The target was a bacterial DUF615 domain-containing protein, possibly just one domain of the full chain.

Target sequence: MRDDHGPDDESRQPEELKKSKTMRKKEMLELQKLGERLIDLPASYLKKSGIPGELLEAVLAAKKISTFGARKRQRQYIGAIMREVDPDLIRRTLDEFGQTAMK

The site was a mostly helical surface mixing charged side chains with nonpolar patches, and the starting design was a 90-residue minibinder.

Starting sequence: MSEKFRTLYRLYRKFLRLVRASDAEGALEVQDQFDEALIEYFPNFEEVDPETLRAIRELLRLFEQAVLKLLYIVKKEKKKKKKKKKKKKQ

Folding the sequences together gives this model.
Amino acid sequence: MRDDHGPDDESRQPEELKKSKTMRKKEMLELQKLGERLIDLPASYLKKSGIPGELLEAVLAAKKISTFGARKRQRQYIGAIMREVDPDLIRRTLDEFGQTAMK
Amino acid sequence: MSEKFRTLYRLYRKFLRLVRASDAEGALEVQDQFDEALIEYFPNFEEVDPETLRAIRELLRLFEQAVLKLLYIVKKEKKKKKKKKKKKKQ
């Protein structure tokens, strides 16, 4: 977020407050989508991948649960976990699987 | 915020009670209520303070565990019905 209001900026640390509302929503959605991609990977690969334990269990649960309502909640839960996960670890996990699957 | 979370927590508790009572139909209805309330109350996790988000994340973890218990119960009931059908055919 830009600062388009303050003539005095010295006391305005929280430019991030205005900037972050739309940007944080996009970032959270991108993190959620990244985590959701794990659902499509085989359980055996996921168990070996080294992703954090809570995320692993959430993804494995999502694979087992096929009810229509539960899928959206599962995606939101994965999204909440992804706030505290290194997204580059997940990107590497997905990339490594894609390379292995091509073989 | 706190009232919204308490409503979700009550729905989780109701869901868990129904699962423990093997009331799959009631549990599924409450699951739908929980999921609708979650989206209505917390549509944007980025707008939630970190402490509240941490509580929601834990509640969602607990809910998923209860759903897995429900699936186990439903699978066992389906196996029992298949056994009864095979016995009747004999």

The binder met the target with its second helix, its third helix and the loop between them. Target Arg73 and Tyr77 lay in the middle of the site, with Ala61 and Ile65 toward one end and Ala80, Arg83 and Lys25 toward the other. All the structures and outcomes here came from computation, and none was measured in an experiment.

## Mutant 1: L53I, R57L, L71N

The predicted grip loosened greatly with L53I, R57L and L71N, all in helix 3. Binder Arg57 had formed salt bridges with target Glu54 and Glu84 while lying against Tyr77 and Ile81, and binder Leu53 and Leu71 had touched target Arg83 and Lys64, respectively. The mutant could not be placed reliably. Losing the charge at 57 was a plausible cause, though no swap was tested alone.

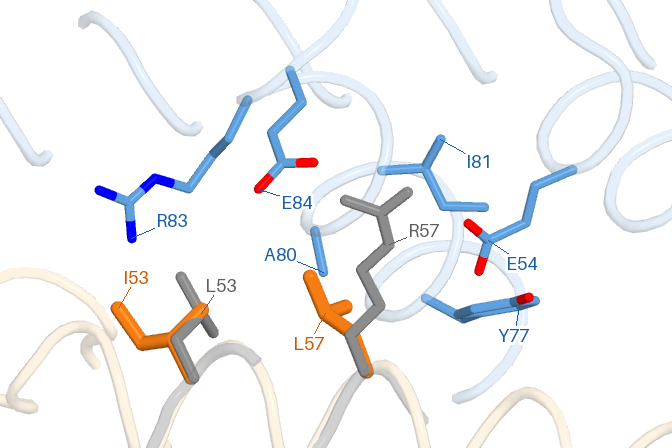
R57L and L53I laid onto the earlier pose near target Glu54, Tyr77, Arg83 and Glu84, with old side chains gray, new ones orange and target residues blue. The close-ups each come from a single predicted structure, whose polar contacts are dashed; the discussion ignores those that don't recur across predictions.

## Mutant 2: N44Y, F63W

With N44Y and F63W installed, the binder was predicted to be far inferior to the start. Its loop residue Asn44 had only grazed target Lys25, whereas Phe63 in helix 3 had rested against target Arg73. No dependable complex emerged. Either larger ring might have crowded the interface.

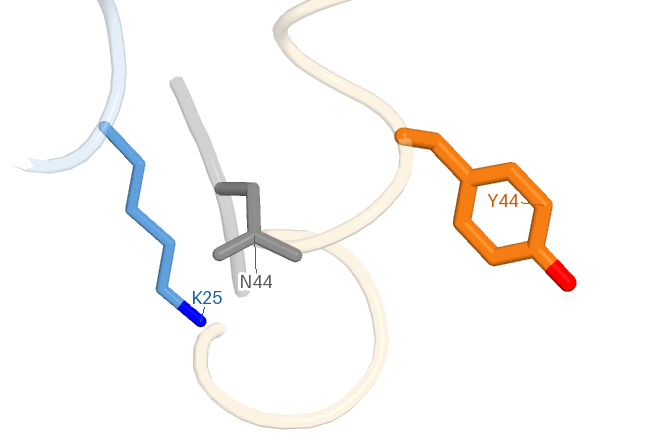
N44Y overlaid on the earlier pose beside target Lys25.

## Mutant 3: L60A

The L60A mutant was expected to bind much less tightly than the start. Leu60, midway along binder helix 3, had touched target Arg73 and Tyr77, and with alanine there was no trustworthy binding mode. A methyl group was probably too small to fill this central space.

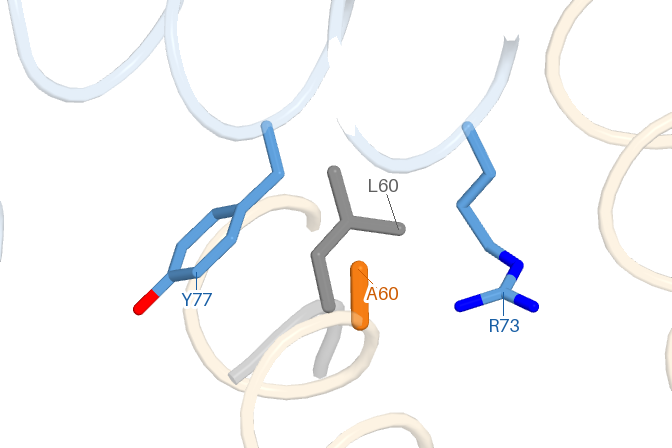
L60A overlaid on the earlier pose with target Arg73 and Tyr77.

## Mutant 4: I39M, R61T

The modelled grip weakened sharply with I39M and R61T. Ile39 in binder helix 2 had leaned on target Lys72, and Arg61 in helix 3 on target Tyr77. The mutant's placement was uncertain. Threonine is short and a poor helix former, so it may have left the tyrosine uncovered, but methionine could have contributed too.

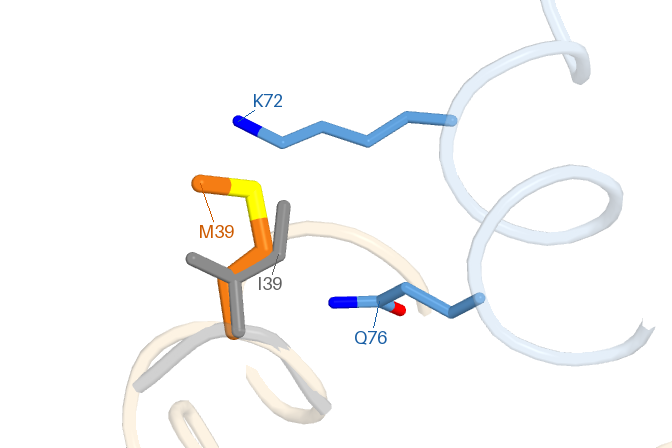
I39M beside target Lys72 and Gln76.

## Mutant 5: L60P

With L60P in place, the design was computed to be a much poorer binder. The leucine that had lain against target Arg73 and Tyr77 was gone, and no convincing complex formed. Proline lacks a backbone amide hydrogen, so it probably disturbed helix 3 as well.

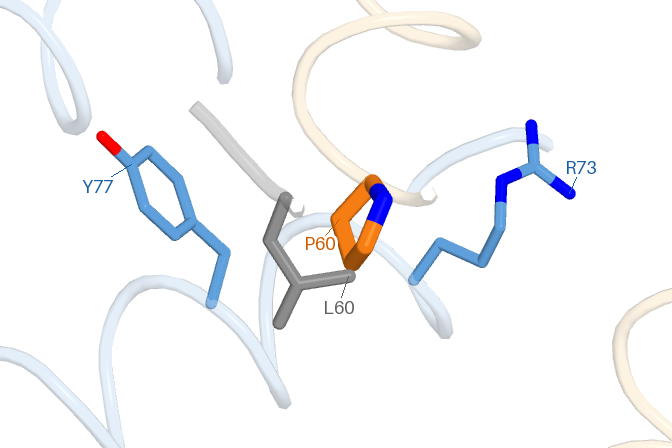
L60P next to target Arg73 and Tyr77.

## Mutant 6: I39A

The I39A mutant was predicted to bind more tightly than the start. Binder Ile39 had pressed against target Lys72, which alanine hardly reached, and binder Glu46 gained a contact with target Met28. Alanine may have steadied helix 2 or let the binder settle more comfortably, suggesting that the old contact was dispensable. This became the best design so far, and I39A was carried forward.

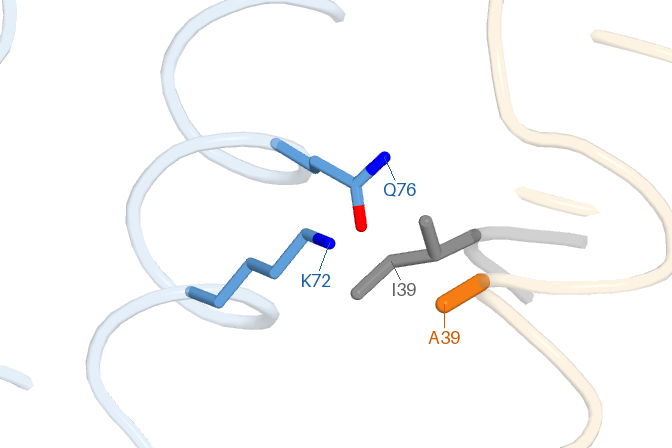
I39A beside target Lys72 and Gln76.

## Mutant 7: A39E, R57K, L68E

The computed grip became far looser when A39E, R57K and L68E were made in that design. Binder Ala39 had skimmed target Lys72, binder Arg57 had paired with target Glu54, and binder Leu68 had covered target Ala61, Lys64 and Ile65. No reliable arrangement was found. Since lysine preserved the charge at 57, a likelier culprit was glutamate on the largely nonpolar patch facing 68.

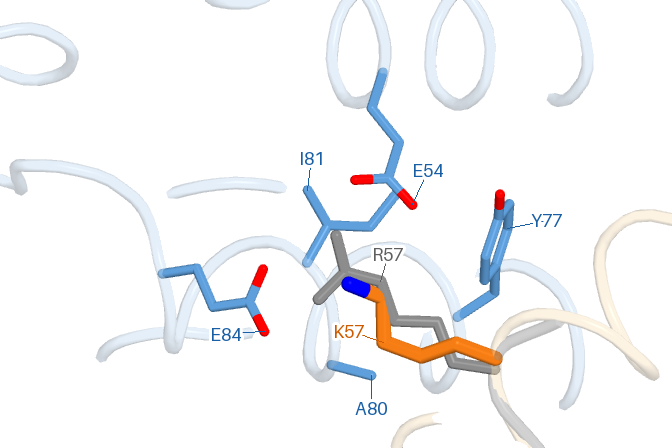
R57K among target Glu54, Tyr77, Ile81 and Glu84.

## Mutant 8: E46D, F63Y, E64P

With E46D, F63Y and E64P installed, the binder was predicted to be far inferior to the best design so far. Its residue 46 left target Lys25 and Met28 for a salt bridge with Arg83, and its Tyr63 stayed on target Arg73. Binder Glu64 had rested on target Ala61 and Tyr77, but proline only brushed the surface. Binder Leu28, Asp35 and Leu53 also lost contacts, as might follow from a distorted helix 3.

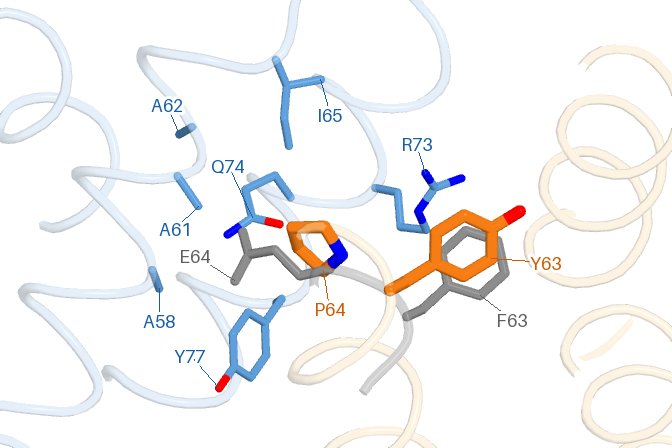
E64P and F63Y with target Ala61, Ile65, Arg73, Gln74 and Tyr77.

## Mutant 9: F34H, E64P

The mutant with F34H and E64P was expected to bind much more weakly than the best design so far. Binder Pro64 did reach target Gln74 and Tyr77 this time. In helix 2, however, His34 scarcely met target Arg73, where phenylalanine had sat, and binder Gln31 and Leu38 also let go of that arginine. Both an uncovered arginine and a strained helix could have mattered.

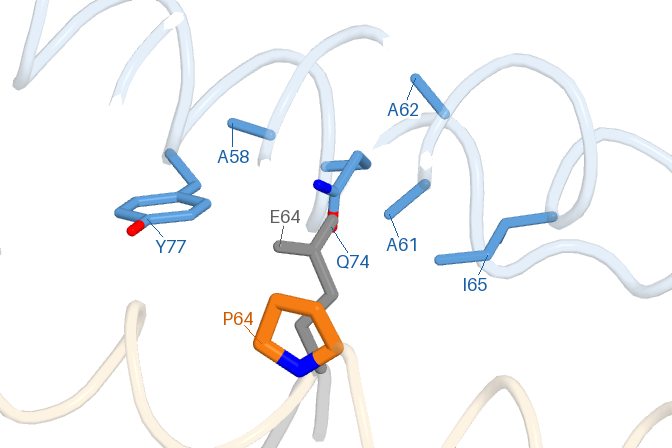
E64P facing target Ala61, Ile65, Gln74 and Tyr77.

## Mutant 10: L60E

The predicted hold slackened severely with L60E. In place of the leucine against target Arg73 and Tyr77, glutamate gave no credible bound structure. An acid near an arginine can look attractive, but the cost of burying it probably outweighed any pairing. Like alanine and proline, it pointed to a need for leucine's nonpolar bulk.

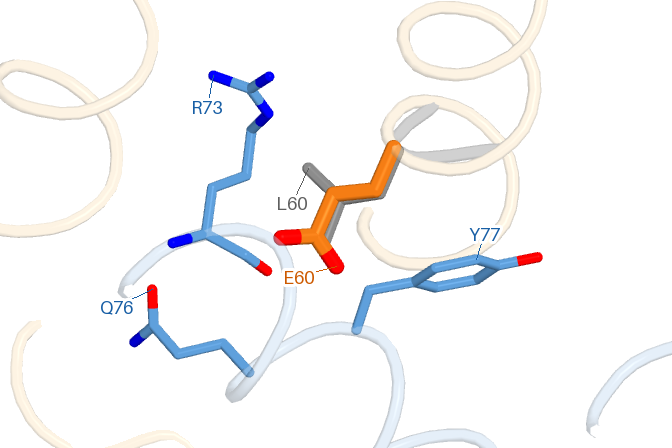
L60E overlaid on the earlier pose with target Arg73, Gln76 and Tyr77.

## Mutant 11: Q31H, E46L

With Q31H and E46L, the design was modelled as a far worse binder. Its His31 kept glutamine's hydrogen bond to target Arg73 and lay against Phe68 and Ala70. Its Leu46 touched target Met28 and Leu29, where glutamate had touched Lys25 and Met28. These reasonable-looking contacts did not explain the loss.

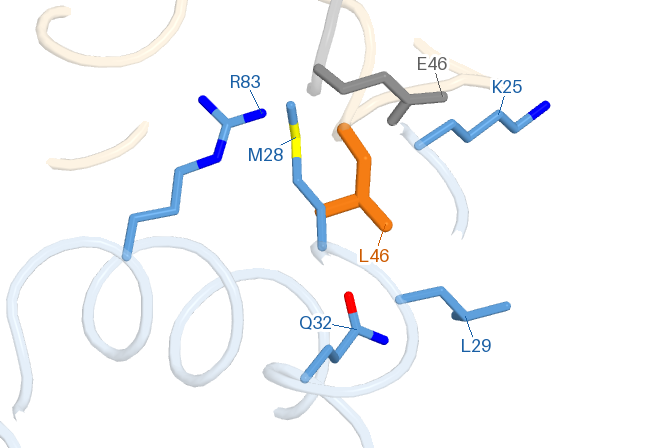
E46L near target Lys25, Met28 and Leu29.

## Mutant 12: L53F, V67T

The mutant with L53F and V67T was predicted to bind more tightly than the best design so far. In helix 3, Phe53 kept leucine's contact with target Arg83 and extended to Ala80. Binder Val67 had touched target Ile65, whereas threonine, similar in shape but carrying a hydroxyl, hydrogen-bonded to target Arg73. Binder Glu64 gained a hydrogen bond to target Gln74, although some peripheral contacts lapsed. Broader packing, new polar bonds or both may have helped, and both swaps were kept alongside I39A.

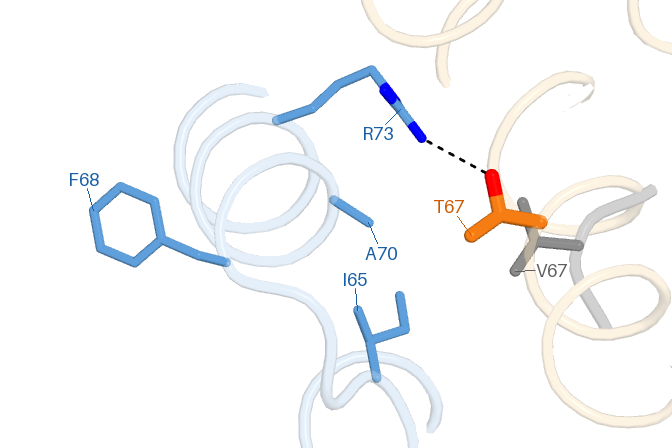
V67T among target Ile65, Phe68, Ala70 and Arg73.

## Mutant 13: F45Y

The modelled grip loosened when F45Y was added to this new design. The binder's loop ring moved from target Arg83 to Gln76, and binder Asp35 stopped resting against target Arg73. Only a hydroxyl had been added, so the spot seemed to prefer a plain nonpolar ring.

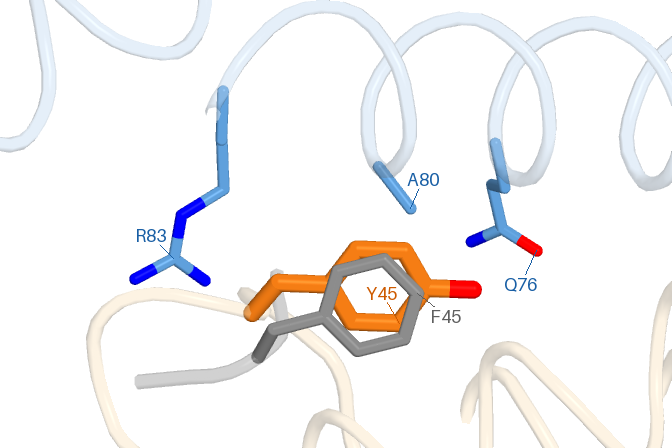
F45Y with target Gln76, Ala80 and Arg83.

## Mutant 14: E46M, E47L, R57K

With E46M, E47L and R57K installed, the design was predicted to be a superior binder. Its loop residues Glu46 and Glu47 had formed salt bridges with target Lys25 and Lys21, respectively. Binder Met46 instead nestled against target Met28, Gly79 and Ala80, with a backbone hydrogen bond to Arg83, and binder Leu47 lay along target Arg24 and Lys25. Binder Lys57 retained the bridges to target Glu54 and Glu84.

Exposed salt bridges often contribute little because water competes for the charges, so trading them for nonpolar contact plausibly helped. No swap was isolated, and all three were carried forward.

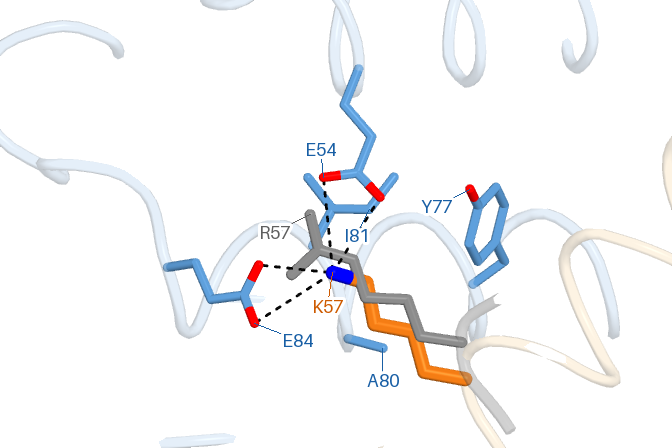
R57K with target Glu54, Tyr77, Ala80, Ile81 and Glu84.

## Mutant 15: E64T

The E64T mutant was expected to bind about as well as the best design so far. Binder Thr64 kept glutamate's hydrogen bond to target Gln74 but gave up its contacts with target Ala61 and Tyr77. Neither length nor charge seemed essential here. The swap was not retained.

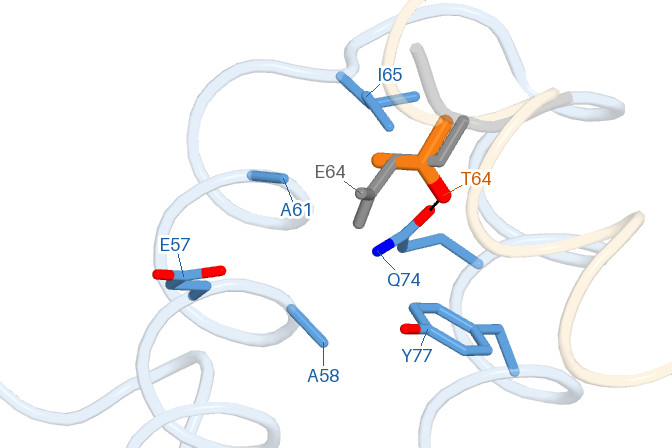
E64T near target Ala61, Gln74 and Tyr77.

## Mutant 16: F63Y

The computed grip weakened with F63Y. Either ring sat against target Arg73, and binder Met46 even gained a contact with target Arg83, so the contacts offered no clear reason. One possibility was the cost of partly burying a hydroxyl without a partner.

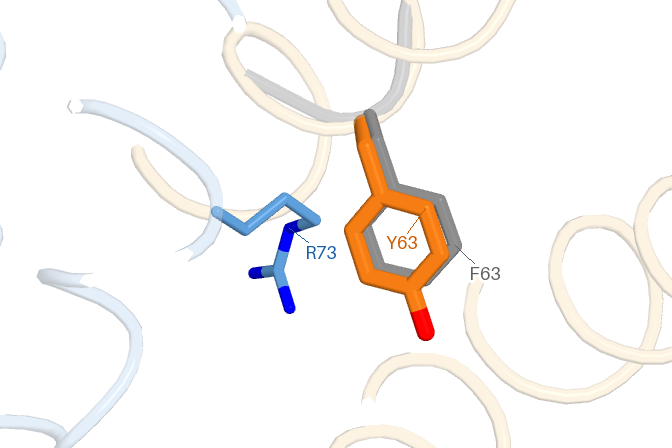
F63Y beside target Arg73.

## Mutant 17: F42Y, R54Q

With F42Y and R54Q in place, the design was predicted to be an equivalent binder. Its loop position 42 made no lasting target contact with either ring. In helix 3, Gln54 hydrogen-bonded to target Glu84, where arginine had found no steady partner, and binder Gln31 bonded to the backbone of target Phe68. These bonds perhaps only replaced bonds to water, and neither swap was kept.

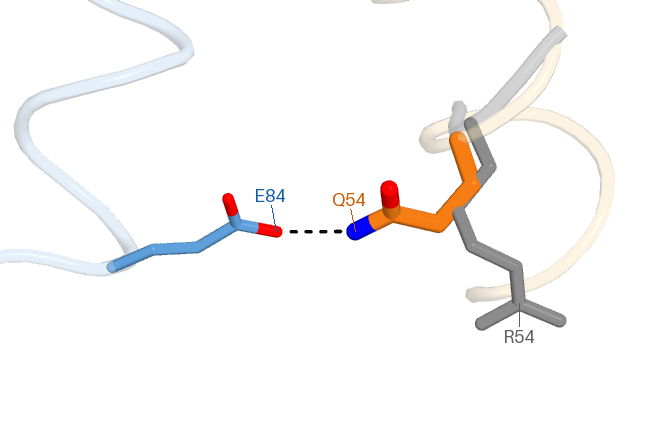
R54Q beside target Glu84.

## Mutant 18: F45Y, L60I

The mutant with F45Y and L60I was expected to bind far less tightly than the best design so far. Binder Tyr45 stayed on target Gln76 and Ala80, adding a hydrogen bond to the Gln76 backbone, and binder Ile60 still touched target Arg73 and Tyr77. However, binder Gln31 lost its packing against target Arg73, and binder Glu64 lost its contact with target Ala61 and its bond to Gln74. Isoleucine's branch near the backbone may have shifted helix 3, though F45Y had already been unfavorable alone.

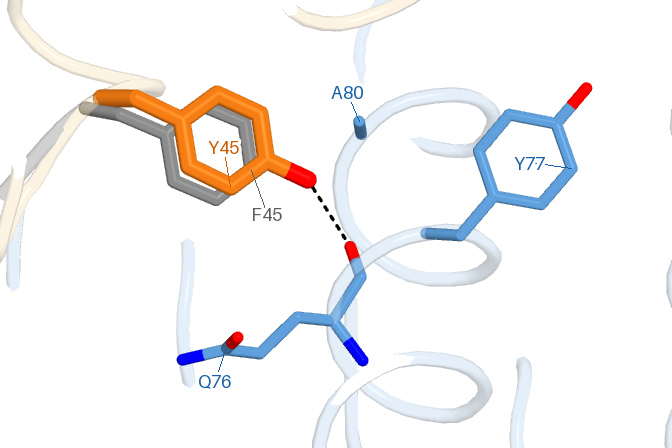
F45Y with target Gln76, Tyr77 and Ala80.

## Mutant 19: N44H, L60I, F63W

The predicted grip loosened greatly with N44H, L60I and F63W. Binder Asn44 had touched target Lys25, and binder Leu60 and Phe63 had flanked target Arg73. The mutant had no reliable position on the target. Reshaping these central neighbors was the likely problem, although neither L60I nor F63W was ever tried alone.

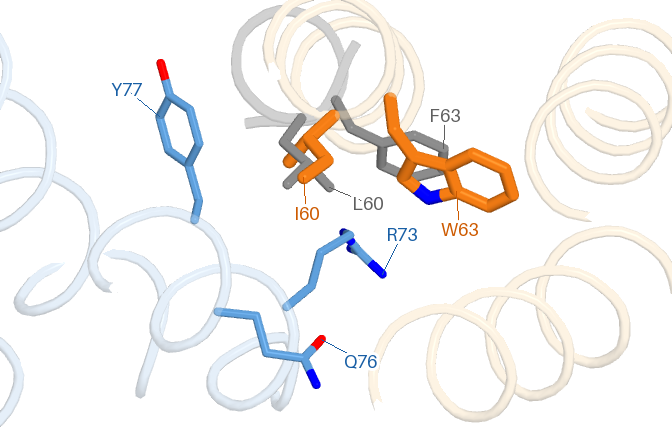
L60I and F63W with target Arg73, Gln76 and Tyr77.

## The resulting design

The overall best was mutant 14, carrying I39A, E46M, E47L, L53F, R57K and V67T. It was predicted to bind far better than the start, with a confidently modelled interface.

Final sequence: MSEKFRTLYRLYRKFLRLVRASDAEGALEVQDQFDEALAEYFPNFMLVDPETFRAIKELLRLFEQATLKLLYIVKKEKKKKKKKKKKKKQ

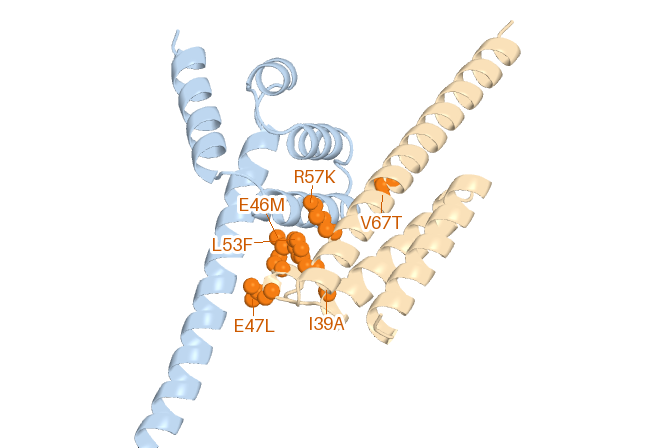
The whole final complex, with the target pale blue, the binder pale orange and side chains that differ from the start as orange spheres.

The predictions favored a binder that surrounded target Arg73 and covered Tyr77. Binder Phe34, Leu60 and Phe63 supplied nonpolar surfaces for that arginine, while binder Gln31, Asp35 and Thr67 supplied polar partners. The evidence was clearest for leucine at 60, where small, charged and helix-breaking replacements each caused a large predicted loss.

Around that center, the favored designs had a positive side chain at 57 for target Glu54 and Glu84, leucine at 68 for target Ala61 and Ile65, and a hydrogen-bonding residue at 64 for target Gln74. Alanine at 39 helped on its own, while nonpolar residues at 46 and 47, phenylalanine at 53 and threonine at 67 were favored as parts of combinations. The predictions argued against tyrosine in place of phenylalanine at 45 or 63 and against proline in helix 3. With less certainty, because other swaps came along, they also disfavored tryptophan at 63, isoleucine at 60, an acid at 68 and removing the charge at 57.